The binder covers a patch of the molybdate transport system regulatory protein from Bacteroidota where helices meet a glycine-rich loop. The helices display a tyrosine, a tryptophan and several positively charged side chains, while the loop offers mostly exposed backbone.

Target sequence: MENLKIEGYIWLETTNGLKIGRGRAKLLNCIDKTGSIAAAAREIGIPYRKAWGMVKEMNEFSNTALVFKNLGGKNGGGAFLTKEGKKIVEKYKKINGQFILFKSNTL

Starting minibinder, 66 residues: QELNKDDVVIEDIEDESSDNYYPESVTYNSDGTYTVTYYKPDDSKKTATGYAVEDEDGLYVITIKN

Predicted complex (target, then binder):
Amino acid sequence: MENLKIEGYIWLETTNGLKIGRGRAKLLNCIDKTGSIAAAAREIGIPYRKAWGMVKEMNEFSNTALVFKNLGGKNGGGAFLTKEGKKIVEKYKKINGQFILFKSNTL
Amino acid sequence: QELNKDDVVIEDIEDESSDNYYPESVTYNSDGTYTVTYYKPDDSKKTATGYAVEDEDGLYVITIKN
């Protein structure tokens, strides 16, 4: 063997079987940053209706909702991570970072 | 009634790609219409007015003509 690389990606899985990989974690992180599903979708470059459906699915298949929509306020509402949503994003970032280091350091 | 911008989708009858529009704000008007600001995928910012119709998923579809 001349050159070998470790390739792969990871996801976190909830007890209900929802898989949180890079795409869903990136969306959640961007919602937290922007305060809007539409703004997050635009920043990532995915269709807005797709991002909206991803949030709906994540909330439906999680014991505790990951995204909460603010119905009131001066700016006509927005979208925010719940405590559980923030925990999942931070866990994904940490574990994915460790996996990247693992891939780089084992060979 | 007032809507959350993240429960609104824009359908432009003259643009088949309007599924990629990104709402930024939504305002309820006294005549029963909604005024929306949104970004197109090319980053241009637009404003339009239309009526909202709720779909089976709970999204409010605002149909516009550009």
């Amino acid at each position: 063997m001349e050159n070998l690389k470790i390739e792969g990606y990871i996801w976190l899985e909830t007890t209900n079987g929802l898989k949180i990989g890079r795409g869903r974690a990136k969306l959640l992180n961007c919602i937290d940053k922007t305060g809007s599903i539409a703004a997050a979708a635009r920043e990532i470059g995915i269709p807005y209706r797709k991002a909206w459906g991803m949030v709906k699915e994540m909330n439906e298949f999680s014991n505790t909702a990951l995204v909460f929509k603010n119905l009131g306020g001066k700016n006509g509402g927005g979208a925010f991570l719940t405590k559980e949503g923030k925990k999942i994003v931070e866990k994904y970032k940490k574990i994915n970072g460790q996996f990247i280091l693992f891939k780089s350091n084992t060979l | 009634q007032e809507l959350n911008k993240d429960d609104v989708v824009i359908e432009d009858i003259e643009d088949e790609s309007s599924d990629n529009y990104y709402p930024e704000s939504v305002t309820y008007n006294s005549d029963g219409t909604y005024t929306v600001t949104y970004y197109k995928p090319d980053d241009s910012k637009k404003t339009a007015t239309g009526y909202a119709v709720e779909d089976e998923d709970g999204l409010y579809v605002i149909t516009i003509k550009n």

All structures and binding outcomes here are computational predictions, and none has been measured. Each candidate is compared with the parent sequence, the best design up to that point.

## Candidate 1: D57E and L59F

Together, the D57E and L59F substitutions reduce predicted affinity. In a binder loop, Asp57 rests against target Trp52, whereas the longer Glu57 forms a salt bridge with target Arg49. On strand 6, Phe59 keeps leucine's contacts with both residues and adds target Tyr48, but binder Asp6 loses a backbone hydrogen bond to target Lys69. Neither mutation can be blamed alone, and both are dropped.

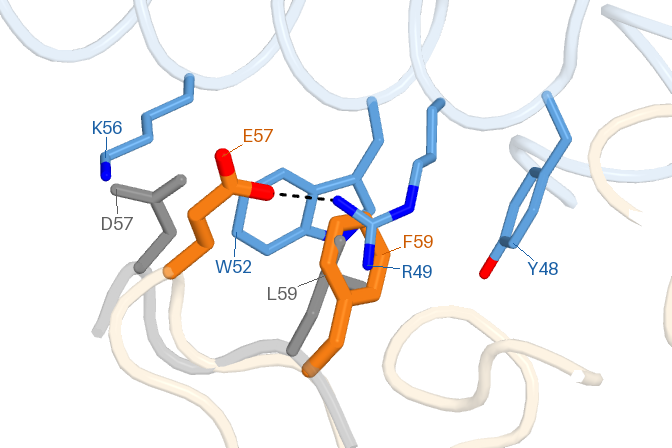
D57E and L59F beside target Tyr48, Arg49, Trp52 and Lys56, with old side chains gray, new ones orange and target residues blue. In every panel, a dashed line is a polar contact in that particular model; the description keeps to bonds found in a majority of the models.

## Candidate 2: V9L

For this binder, V9L is predicted to help binding. Val9, on strand 1, touches only target Tyr48, while leucine reaches target Arg49 too. Its extra carbon probably lets it cover the nonpolar stem of the arginine as well as the aromatic ring. Leu9 joins the parent sequence.

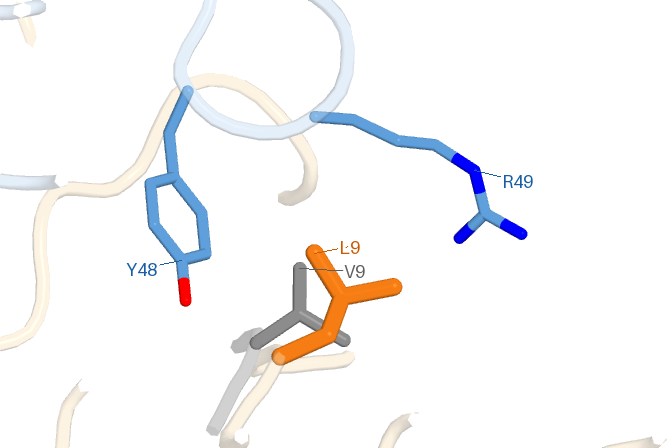
V9L beside target Tyr48 and Arg49.

## Candidate 3: V53E and L59P

The V53E/L59P variant is one to drop, with weaker modelled binding. Binder position 53, on strand 5, makes no lasting contact either way, and Pro59 still meets target Trp52. However, binder Asn4, Asp7 and Asp55 lose interactions with target Lys69, Trp52 and Arg49, respectively. Proline lacks a backbone NH and may distort strand 6, though its effect is not isolated.

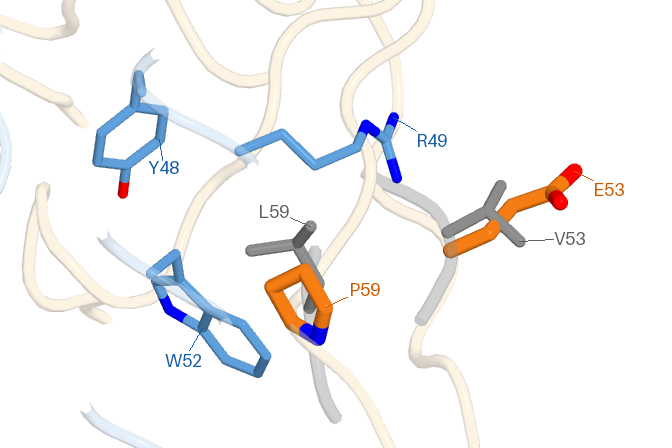
V53E and L59P, with target Tyr48, Arg49 and Trp52.

## Candidate 4: D43W

The D43W substitution lowers computed affinity. Asp43, on binder strand 4, forms a salt bridge with target Arg42. Tryptophan lies against that arginine instead, and binder Asp6 loses a contact with target Lys69. The large ring seems a poor trade for a complementary charge, so Asp43 stays.

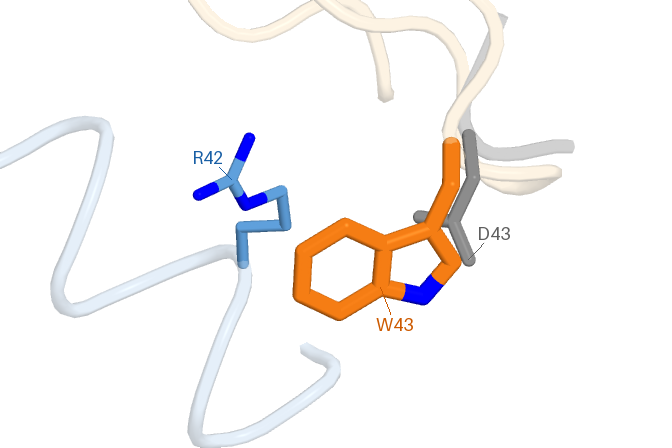
D43W beside target Arg42.

## Candidate 5: S44E

In this binder, S44E is expected to hinder binding severely. Ser44, on strand 4, has no persistent contact with the target, yet the glutamate variant cannot be placed with confidence. The contacts do not explain this result, and the serine is kept.

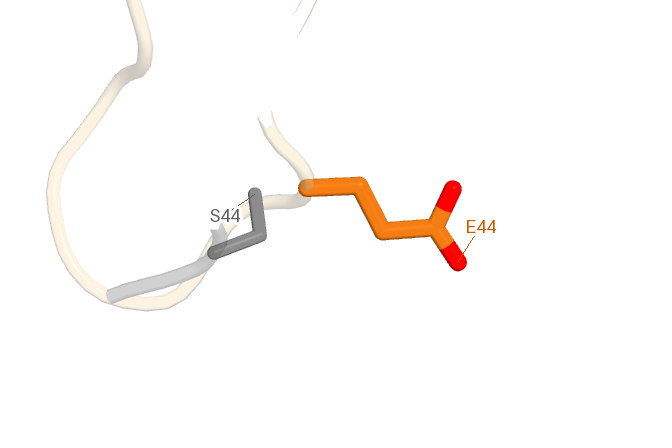
S44E, with no target residue close enough to show.

## Candidate 6: D19S

The D19S variant brings no real gain or loss in predicted binding. Aspartate and serine both just graze target Tyr48 and Arg49 from a binder loop, suggesting that the charge matters little in this setting. Binder Asp6 loses a contact with target Lys69 at no apparent cost. The parent sequence stands.

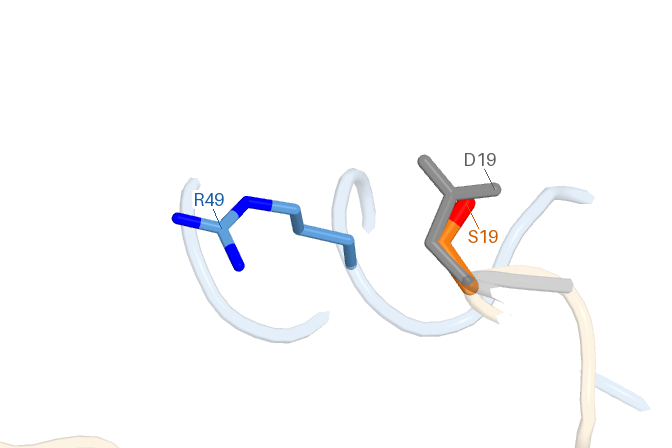
D19S near target Arg49.

## Candidate 7: P23R

The P23R substitution sharply reduces predicted affinity. Pro23, on binder strand 2, sits against target Tyr48, and with arginine no reliable binding arrangement emerges. A long, positive side chain probably fits badly where a compact ring lay, especially on an already basic surface. Pro23 remains.

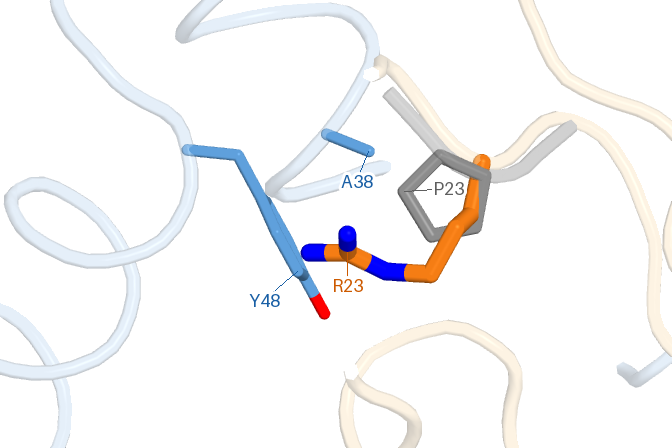
P23R overlaid on the parent's pose, beside target Ala38 and Tyr48.

## Candidate 8: Y22N

For this binder, Y22N greatly hinders modelled binding. From strand 2, Tyr22 nestles among target Ala38, Ala41, Arg42 and Tyr48 and hydrogen-bonds to the backbone of target Ile46. Asparagine leaves the binder's placement uncertain, presumably because it is too short to fill that space or reach that backbone. The mutation is discarded.

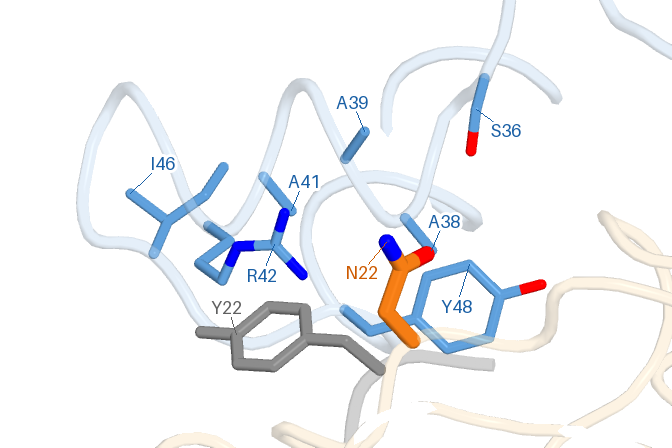
Y22N among target Ala38, Ala41, Arg42, Ile46 and Tyr48.

## Candidate 9: N20W

The N20W variant is dropped, as it is predicted to bind far worse. Asn20, in a binder loop, leans on target Pro47, while the tryptophan version yields no convincing complex. There may be too little room here for so bulky a ring.

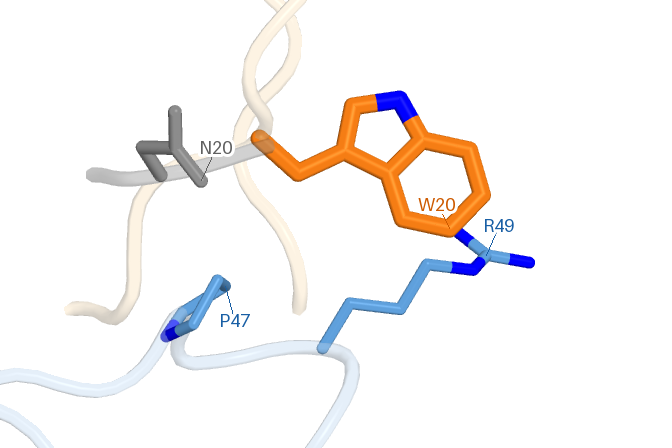
N20W overlaid on the parent's pose, beside target Pro47 and Arg49.

## Candidate 10: S17D and K46G

The paired S17D and K46G substitutions enhance computed affinity. Neither binder position, 17 in a loop or 46 on strand 4, holds a steady contact before or after, so direct contacts offer no explanation. Both mutations make the binder more negative, which might suit this basic patch, although added negative charge did not help in S44E. Both are carried forward, with their separate contributions unknown.

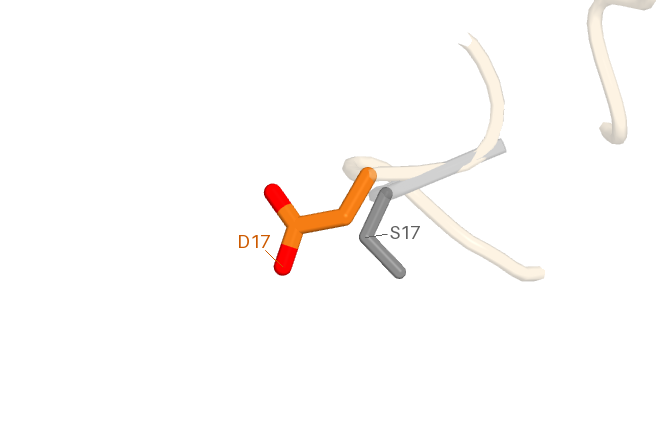
S17D, with no target residue near enough to draw.

## Candidate 11: D6H

Here, D6H is predicted to hinder binding badly. In its binder loop, Asp6 touches target Ser36 and Ile37 and hydrogen-bonds to Ser36 and the backbone of target Ile37 and Ala38. Its own backbone bonds to target Tyr48 and Trp52. A small carboxylate suits the free NH groups at the start of a helix, a role histidine probably cannot fill. The variant has no dependable pose and is set aside.

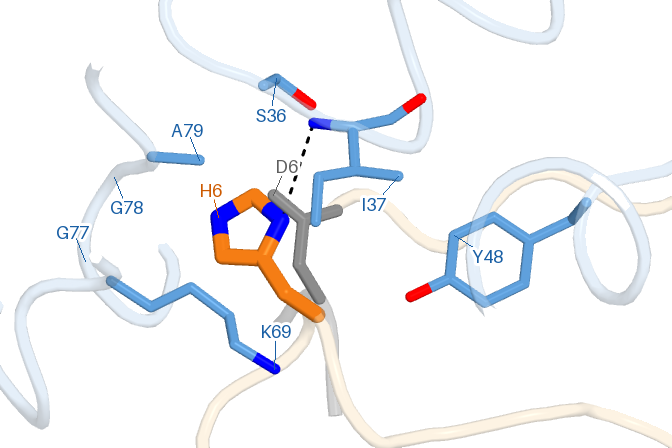
D6H among target Ser36, Ile37, Tyr48 and Lys69.

## Candidate 12: D6I and V26Q

The D6I/V26Q variant is discarded, with far weaker expected binding. Isoleucine cannot make the side-chain hydrogen bonds of binder Asp6, while Val26, on strand 2, only brushes target Asn75 and Gly76. No trustworthy pose is found. Given D6H, losing the aspartate is a plausible cause, but Gln26 may contribute.

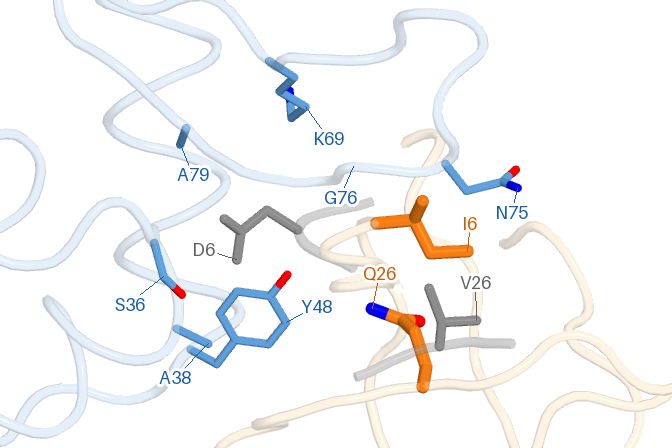
D6I and V26Q, with target Ser36, Ala38, Tyr48, Asn75 and Gly76.

## Candidate 13: Y22I and S25D

The Y22I and S25D substitutions together cut predicted affinity steeply. Both lie on binder strand 2, where Tyr22 lies against the target's helices and Ser25 touches target Asn75. The variant's position on the target is unresolved. Isoleucine is hydrophobic but lacks tyrosine's ring and hydroxyl, which could explain the result, though Asp25 is not tested alone. Neither is kept.

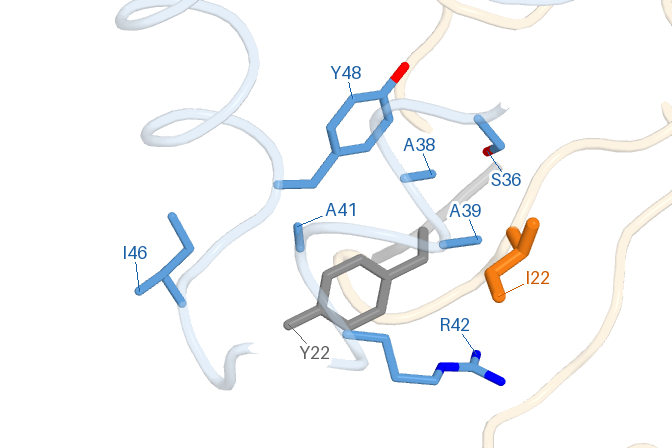
Y22I among target Ala38, Ala41, Arg42, Ile46 and Tyr48.

## Candidate 14: D19L

For this binder, D19L strongly hinders computed binding. In the current parent sequence, Asp19 rests on target Arg49 and their backbones share a hydrogen bond. Leucine holds no stable contact, and binder Asn20 also loses its contact with target Pro47. Since serine was tolerated in an earlier parent, this loop may need a small polar residue to keep its shape. Asp19 stays.

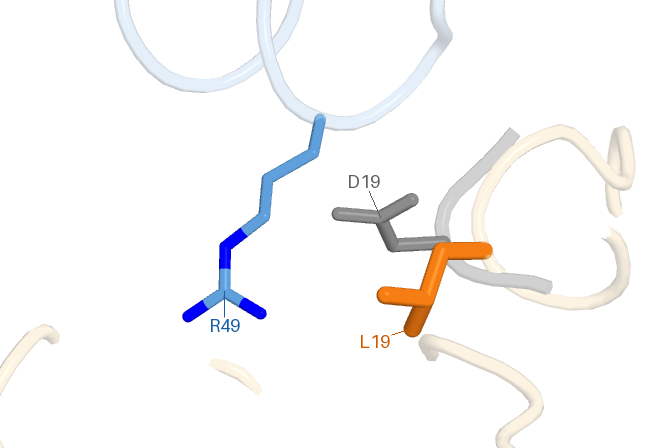
D19L near target Arg49.

## Candidate 15: K5F

The K5F variant is a keeper, predicted to bind the target better. Lys5, in a binder loop, hydrogen-bonds to the backbone of target Gly76 and Gly77. Phenylalanine retains the main-chain bond to Gly76 and spreads across target Ser36 and Asn75 through Gly78. Glycines leave their backbone exposed, which likely suits a flat ring.

Binder Asn4 and Asp6 also gain contacts with target Gly77 and Gly78, respectively, and binder Asp19 shifts its backbone bond from target Arg49 to Tyr48.

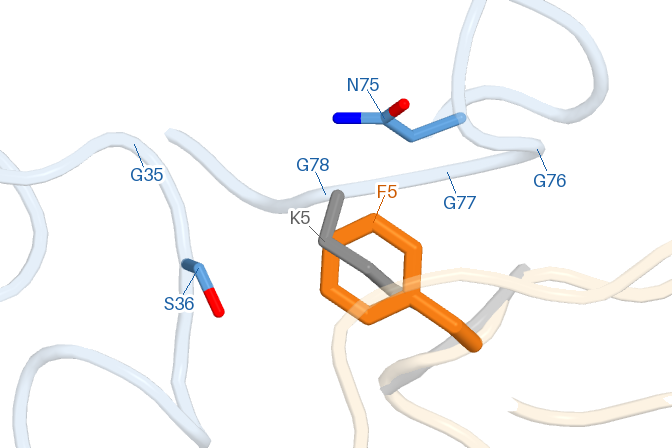
K5F beside target Ser36, Asn75, Gly76, Gly77 and Gly78.

## Candidate 16: N4E and F5Y

The N4E and F5Y substitutions greatly reduce modelled affinity. At binder loop position 4, glutamate keeps the interactions with target Gly77 and Gly78 and gains target Leu71, but loses target Lys69 and a hydrogen bond to the backbone of target Asn70. Binder Tyr5 touches only target Ser36 and Gly77, and binder Asp6 parts from target Gly78. The larger side chains may unseat the loop, but either could be responsible, and both are dropped.

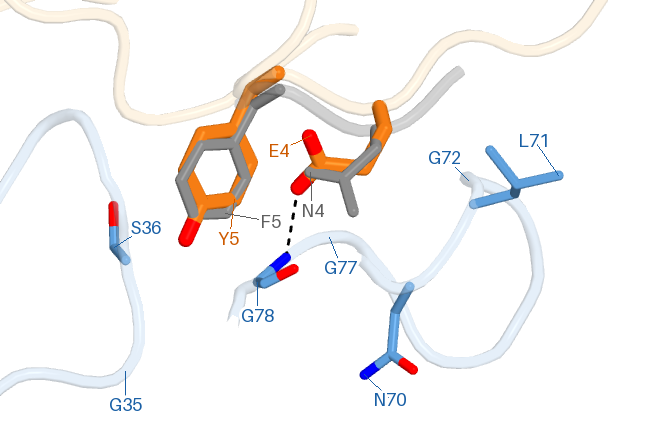
N4E and F5Y beside target Ser36, Asn70, Leu71, Gly77 and Gly78.

## The resulting design

The best design is candidate 15, which carries V9L, S17D, K46G and K5F. It is predicted to bind far better than the starting design, with a confidently modelled interface.

Final sequence: QELNFDDVLIEDIEDEDSDNYYPESVTYNSDGTYTVTYYKPDDSKGTATGYAVEDEDGLYVITIKN

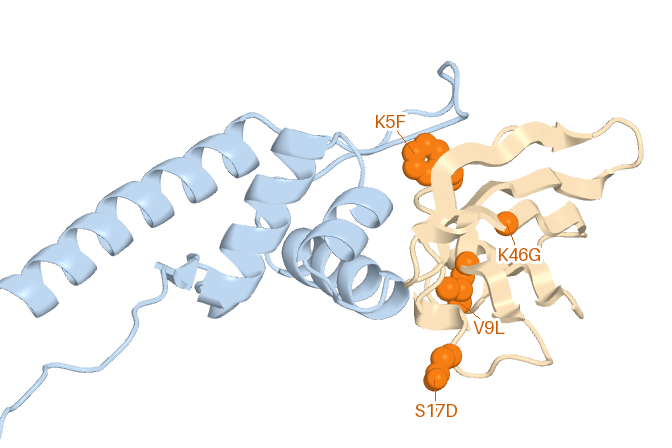
The final complex, with the target pale blue, the binder pale orange and the mutated side chains as orange spheres.

## What this target wants

The predictions favor a binder anchored by Asp6, which bonds to target Ser36 and the adjoining helix backbone, and by Tyr22 with compact Pro23, which lie around target Ala38 and Tyr48. They also favor a flat phenylalanine at binder position 5 against the glycine-rich loop, and a leucine at position 9 spanning target Tyr48 and Arg49. Acidic binder residues Asp7, Asp43 and Asp55 pair with target Lys69, Arg42 and Arg49, respectively. Binder Asp17 and Gly46 are favored as a pair despite making no steady contact.

On the binder, the predictions argue against replacing the anchors, trading the Asp43 salt bridge for bulk, putting large hydrophobic residues at 19 or 20, or placing glutamate at 44. They also favor keeping Asn4 and Leu59, though that evidence comes only from double mutations.